# Substitutions in a nanobody modelled against Arp2/3 complex subunit 5

The target was actin-related protein 2/3 complex subunit 5 from Dictyostelia, part of the assembly that nucleates branched actin filaments.

Target sequence: MNYEDDNVESGQAGKSDAEYKADIANREKEVTKALNAGKPQDALNVALADPPIYTKTGAIKDQNATIVLNLLGSFKDKDVETSVETLNDDQLDILMKYVYRGLATGENSPIFFKWHECVLKKGGAGTIIRVISEKKTV

Starting nanobody: QVQLVESGGGLVQVGGSLRLSCVVSGSFLIFVLTGWYRQAPGKRREMVADIMLLGSINYAGSVKGRFTISRDNAKKTSYLQMNNVKPEDTGVYYCRLLSADPYWGQGTQVTVSS

Predicted starting complex, target first:
């Protein structure tokens, strides 16, 4: 059996910047489609899928974060908890990474505090610890 | 508490120009507004132009080449420049904020006189 770590280089995903940009453009289209259909939960699931954690290109991470943060900021407080309750543990960890990005902007802080509160309530303190200590950034 | 306010509508002669504005207030969204729509009397509301979040622009075929959409994210404002207007451009023009809970403005009347 081949030892996989011997063949792994930095950037394990293997995607080029052009491939990441195409993925992000498609994500934007699918989020937009879900919102037009009145399905914000579907939009959230698409937004949290396959984040560009393996790229070292900050601009690509920023483009994807723009999609996610704009979507999160468009929810009303009353809908946040029910949206969070549908998410699995992997989605919660990804979501919390973006919530911290949103809080770091200093804009729209009340909705990002609401997201943070609801994610912590469901995922517990372990979510915070994993997000803070993990090198795979969004 | 989010409000969209259109302005710039009015009477314009065939072949003339008009610039519509839509200001978003009460929103903390990073980007403003994804589209302009219009409704003629007795017809369904139709898309005119939109700007997607990352900057891609779409136009209805009937306005392509005559109308230009733009935005100023710092002012939370969207613009629709209407050139070479035609009688079929008459209607109420609405801006829309695409969001989990979508918002519409109250509309601004555009009337093209022959």
């Amino acid at each position: 059996m081949n030892y996989e770590d011997d063949n792994v280089e930095s950037g394990q995903a293997g995607k080029s910047d052009a491939e990441y940009k195409a993925d992000i453009a498609n994500r934007e289209k699918e989020v937009t489609k879900a919102l037009n259909a009145g399905k914000p939960q579907d939009a959230l699931n698409v937004a949290l899928a396959d984040p560009p954690i393996y790229t070292k290109t900050g601009a690509i991470k920023d483009q994807n974060a723009t999609i996610v943060l704009n979507l999160l900021g468009s929810f009303k407080d009353k809908d946040v908890e029910t949206s969070v309750e549908t998410l699995n543990d992997d989605q919660l960890d990804i979501l919390m990474k973006y919530v911290y990005r949103g809080l770091a902007t200093g804009e729209n802080s009340p909705i990002f505090f609401k997201w943070h509160e609801c994610v912590l309530k469901k995922g517990g303190a372990g979510t915070i610890i994993r997000v803070i200590s993990e090198k795979k950034t969004v | 508490q989010v409000q969209l306010v259109e302005s710039g509508g009015g009477l314009v002669q065939v072949g003339g120009s008009l610039r519509l504005s839509c200001v978003v207030s009460g929103s903390f969204l990073i980007f403003v507004l994804t589209g302009w729509y219009r409704q003629a009397p007795g017809k369904r509301r139709e898309m005119v132009a939109d700007i997607m979040l990352l900057g891609s622009i779409n136009y209805a075929g009937s306005v392509k080449g005559r109308f230009t959409i733009s935005r100023d994210n710092a002012k939370k404002t969207s613009y629709l420049q209407m050139n070479n207007v035609k009688p079929e451009d008459t209607g109420v023009y609405y801006c829309r904020l695409l969001s989990a809970d979508p918002y519409w403005g109250q509309g601004t009347q555009v009337t093209v006189s022959s």

The site was a largely helical surface, running from E28, T32 and N36 across T66, I67, N70 and S74 to loop residues F75 and K76. Both chains were numbered sequentially, without an antibody numbering scheme. Each step altered the parent, the best nanobody up to that point. All structures and outcomes were computed, and none was confirmed by experiment.

## 1. CDR1 and CDR2

F28→Q + I30→W + L53→H + L54→H was logged, and predicted affinity worsened sharply. In the parent, L53 lay against target T66, I67 and N70, L54 against E28 and I67, and both hydrogen-bonded to target E28 through their backbones. F28 and I30 were peripheral. Polar histidines may have suited the leucines' patch poorly, but the variant could not be placed reliably.

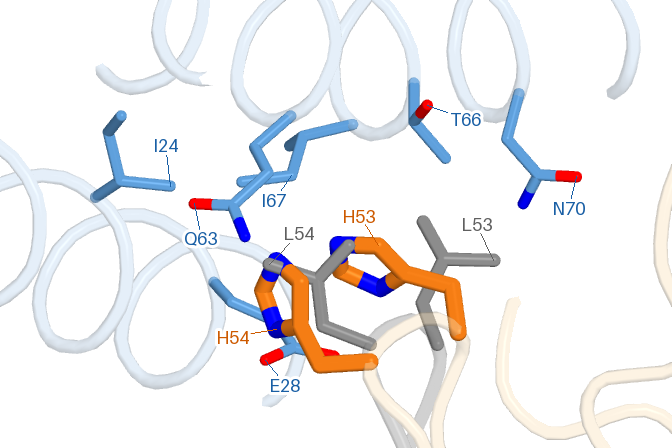
L53→H + L54→H overlaid on the parent's pose near target E28, T66, I67 and N70, with old side chains gray, new ones orange and target residues blue. Each close-up shows one of several predicted models, with close polar atoms joined by dashes; only those that persist from model to model count as bonds in the text.

## 2. CDR1

Versus the parent, F28→I + I30→P was predicted to bind about equally well. The old residues only grazed target N108 and N70, respectively, and the new ones made no lasting contact. Nanobody L98 also left target T32 and L35, at no evident net cost. The starting design remained the parent.

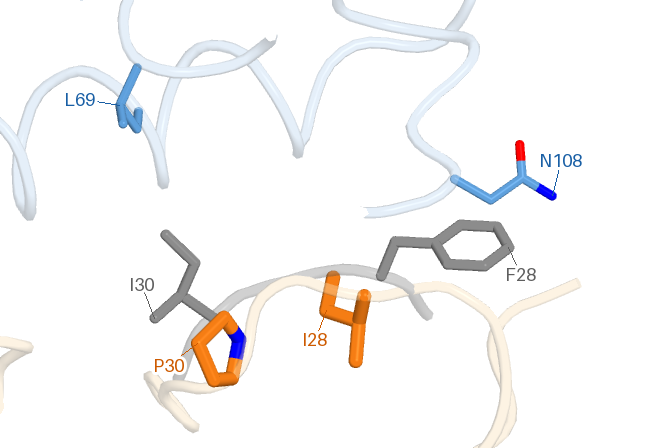
F28→I + I30→P with target L69 and N108.

## 3. CDR2 and CDR3

The predicted binding call for L54→R + Y103→N was a loss. The nanobody adopted a different pose, in which R54 exchanged the leucine's contacts with target E28 and I67 for a salt bridge and backbone hydrogen bond to target D62. This put it beside the target's R101, whose like charge may have offset the pairing. N103 lost the tyrosine's faint contact with target K76.

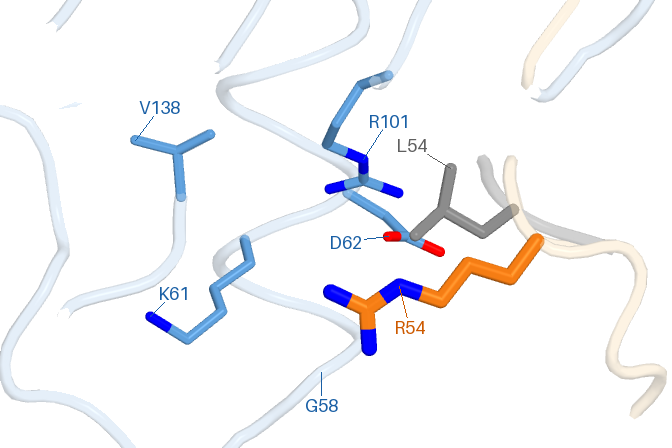
L54→R near target K61, D62 and R101, with the parent overlaid on the new pose.

## 4. All three CDRs

With L29→S + M52→Y + L53→S + D101→G, predicted binding was far down on the parent. The replaced residues had spanned the site: L29 on target N70 and G73, M52 on E28 and K29, L53 on T66, I67 and N70, and D101 in a salt bridge with K76. No dependable pose emerged, so the cause remained unclear.

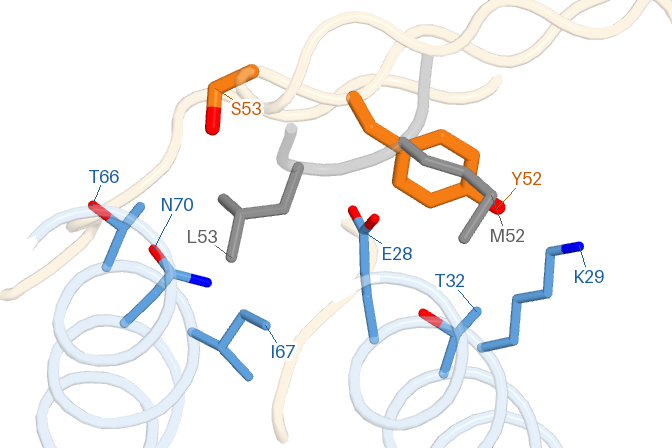
L53→S + M52→Y overlaid on the parent's pose near target E28, K29, T66 and N70.

## 5. All three CDRs

L29→S + I30→P + M52→L + S99→G was a predicted improvement on the parent. S29 replaced nonpolar packing with a hydrogen bond to target N70, a natural pairing of hydroxyl and amide. L52 kept the contact with target E28 but rested on T32 instead of K29. P30 made no persistent contact, and G99, like the serine, only brushed target L35 and S74.

Nanobody D101 gained a main-chain hydrogen bond with target S74, perhaps helped by the nearby glycine's flexibility. The contributions could not be separated, and all four substitutions were carried forward.

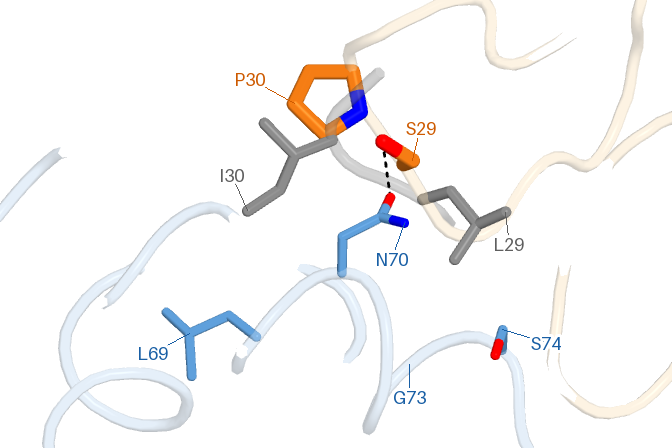
L29→S + I30→P with target L69, N70, G73 and S74.

## 6. All three CDRs

Predicted affinity for F28→I + L52→V + L54→N + Y103→L showed a steep decline from the parent. F28 now lay against target N70 and S74, with a backbone hydrogen bond to N108, so it had more to lose than in step 2. Valine shortened the side chain facing target T32, and asparagine put a polar group where L54 had met target I67. Y103 had been marginal. Without a reliable pose, these explanations stayed tentative.

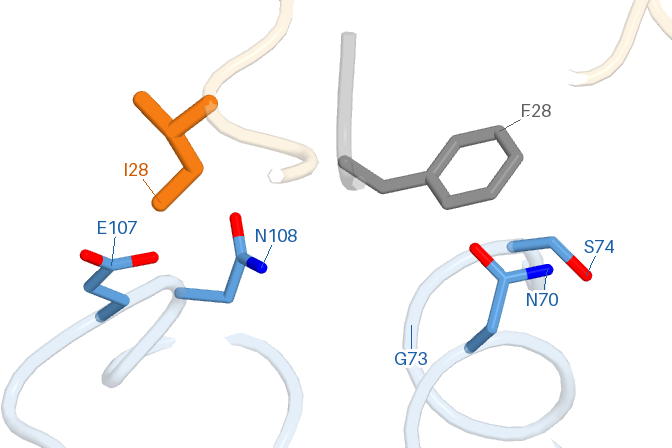
F28→I overlaid on the parent's pose near target N70, S74 and N108.

## 7. CDR1 and CDR3

S29→G + G99→E was logged, and modelled affinity worsened greatly. G29 lacked the hydroxyl that had bonded to target N70 and only skimmed E107. E99 pressed against target S74, while nanobody D101 lost its main-chain bond to that residue. Either lost bond could have mattered more than the added packing.

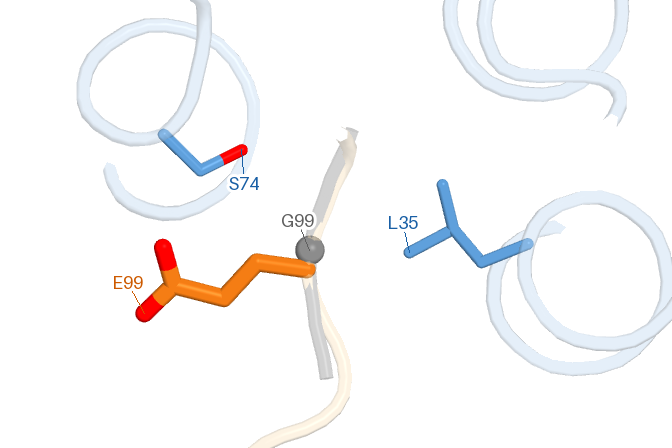
G99→E with target L35 and S74.

## 8. CDR1

Versus the parent, V32→L + L33→N was predicted to bind better. Position 32 made no stable target contact before or after, and N33 gave up the leucine's light touch on target N70. These contacts did not explain the gain, although an effect on loop shape was possible. Both substitutions entered the parent.

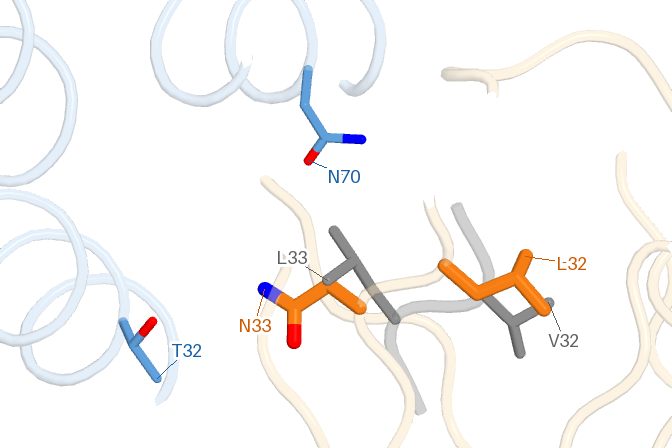
L33→N + V32→L with target T32 and N70.

## 9. All three CDRs

The predicted binding call for F31→H + L53→V + L54→Y + R96→Q was a large loss. H31 stayed on target T66 and added a backbone hydrogen bond to N70, while Y54 traded target T66 for Q63. The shorter V53 kept its backbone bond to target E28 but no longer reached T66 or N70, and Q96 lost the arginine's hydrogen bond to target N36. Reduced reach at these two positions plausibly outweighed the new contacts.

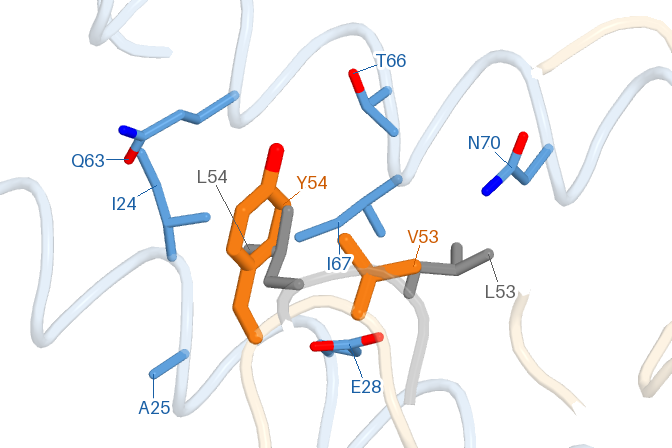
L54→Y + L53→V with target E28, Q63, T66, I67 and N70.

## 10. CDR1 and CDR3

With N33→T + G99→S, predicted binding was down on the parent. T33 grazed target N70, S99 stayed as loosely placed by target L35 and S74 as the glycine, and nanobody L53 gained packing on target I67. The contacts offered no clear reason for the decline.

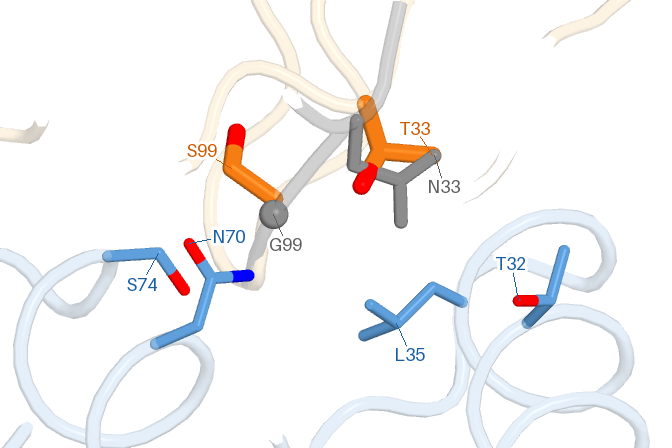
G99→S + N33→T with target T32, L35, N70 and S74.

## 11. CDR1 and CDR3

F31→G + D101→G was a large predicted regression from the parent. It removed the ring resting on target T66 and the carboxylate paired with target K76, and the pose shifted. Nanobody L54 lost its hold on target E28, and L53 moved from target N70 to I67. New hydrogen bonds, from N33 to target E28 and from the G101 backbone to target S74, apparently did not compensate.

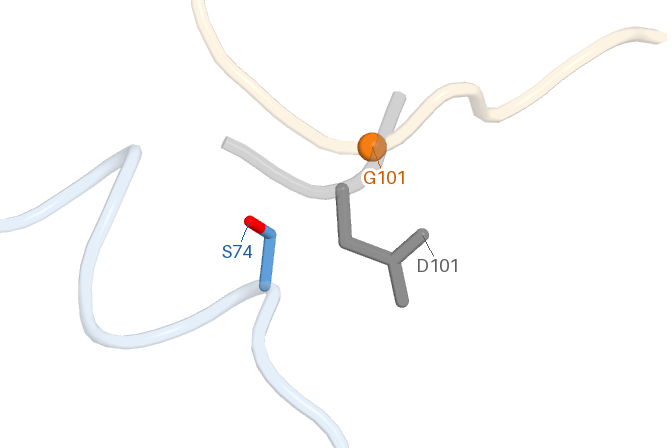
D101→G near target S74, with the parent overlaid on the new pose.

## 12. CDR1 and CDR3

Computed affinity for S29→F + F31→R + G99→K + Y103→F showed a marked decline from the parent. F29 covered target N70 and G73 but lost the serine's hydrogen bond, and R31 abandoned target T66. K99 bonded to the backbone of target S74, while F103 lost a marginal contact with K76. The two CDR1 losses were plausible causes, though neither was isolated.

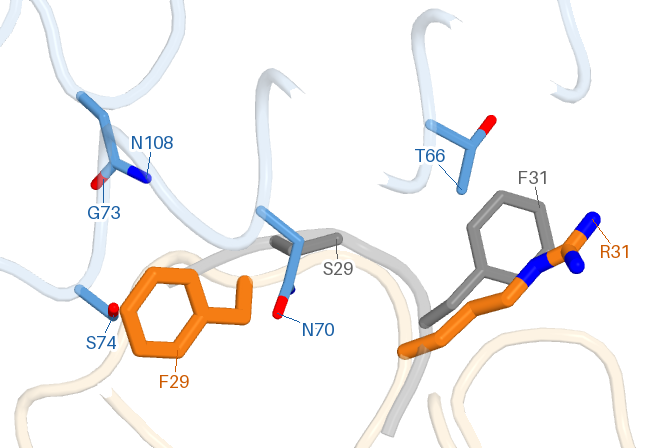
S29→F + F31→R with target T66, N70, G73 and S74.

## 13. CDR2 and CDR3

L52→M + L53→Y + G99→R + D101→T was logged, and predicted affinity worsened severely. Methionine returned to the position facing target E28 and T32, positions 53 and 99 grew bulkier, and threonine removed the charge that had paired with target K76. Crowding or the missing charge could have contributed, but no trustworthy pose was available to tell.

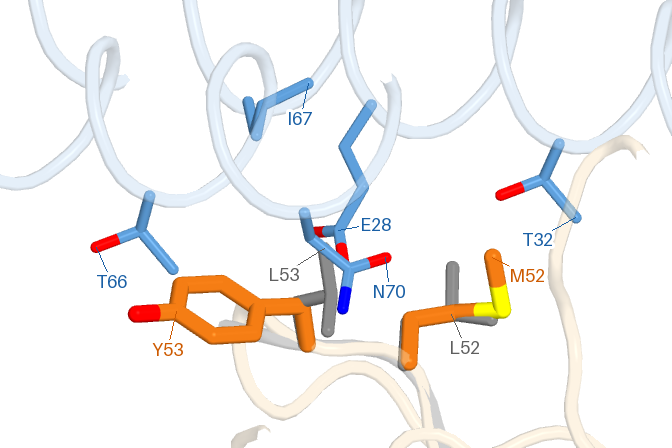
L53→Y + L52→M overlaid on the parent's pose near target E28, T32, T66 and N70.

## 14. CDR1 and CDR2

Versus the parent, F31→G + L52→G was predicted to bind worse. G31 lost target T66, and G52 only brushed target E28 and T32. Nanobody D50 replaced R96 as the hydrogen-bond partner of target N36, and the backbone of nanobody S56 bonded to target E28. These polar contacts seemingly fell short of replacing the lost hydrophobic packing.

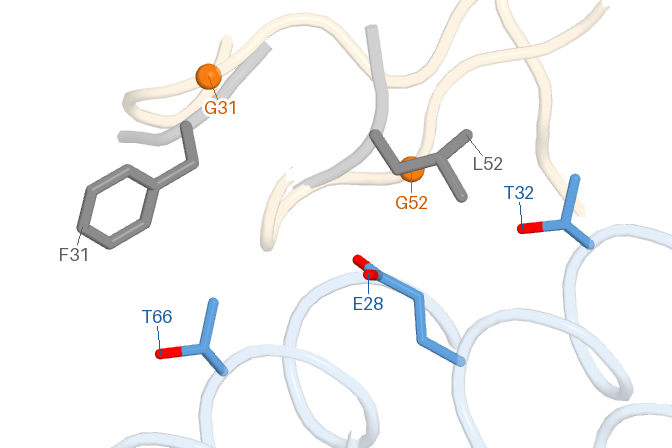
L52→G + F31→G with target E28, T32 and T66.

## 15. All three CDRs

The predicted binding call for N33→F + L53→I + D101→F + Y103→F was a loss. Positions 33 and 103 stayed largely clear of the target. I53 preserved the leucine's contacts and added target I67, and nanobody L98 reached target N36. F101 still lay against target K76 but could not form the salt bridge, the most visible deficit and a possible cause.

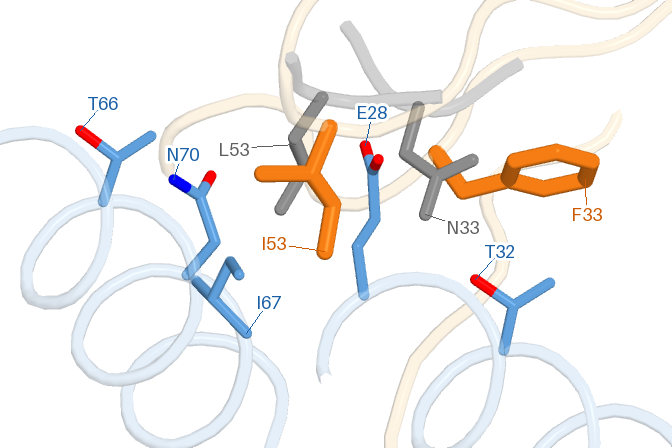
L53→I + N33→F with target E28, T66, I67 and N70.

## What the predictions favored

The best design came from step 8 and carried L29→S + I30→P + V32→L + L33→N + M52→L + S99→G. It was predicted to bind far better than the starting nanobody, with moderate confidence in its interface.

Final nanobody: QVQLVESGGGLVQVGGSLRLSCVVSGSFSPFLNTGWYRQAPGKRREMVADILLLGSINYAGSVKGRFTISRDNAKKTSYLQMNNVKPEDTGVYYCRLLGADPYWGQGTQVTVSS

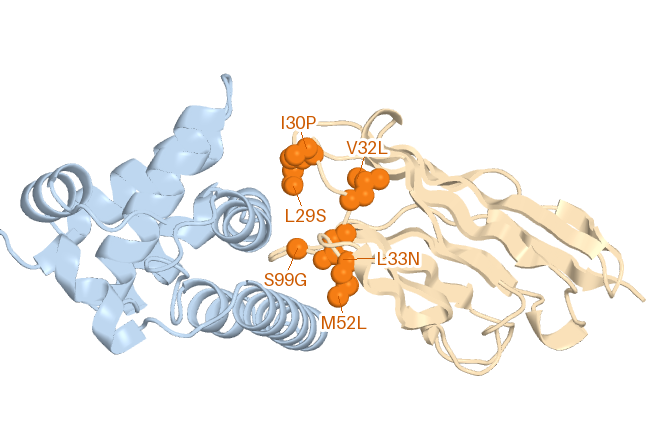
The final complex, with the target pale blue, the nanobody pale orange and side chains differing from the start shown as orange spheres.

Because substitutions always came in groups, preferences at single positions were inferences. The predictions favored a hydrophobic center: F31 on target T66, L52 on E28 and T32, L53 and L54 across T66, I67 and N70, and L98 on T32 and L35. Backbone hydrogen bonds secured nanobody L53 and L54 to target E28, and A100 to target S74.

Around this center, the models preferred specific polar partners: a small hydroxyl at position 29 for target N70, a long arginine at 96 for N36, and an acidic residue at 101 for K76. The L32 and N33 pair was favored despite making no stable contact.

The changes to avoid, each seen only in variants with weaker predicted binding, were glycine at 31 or 52, polar or charged replacements for the leucines at 53 and 54, large side chains at 99, and removal of the negative charge facing target K76.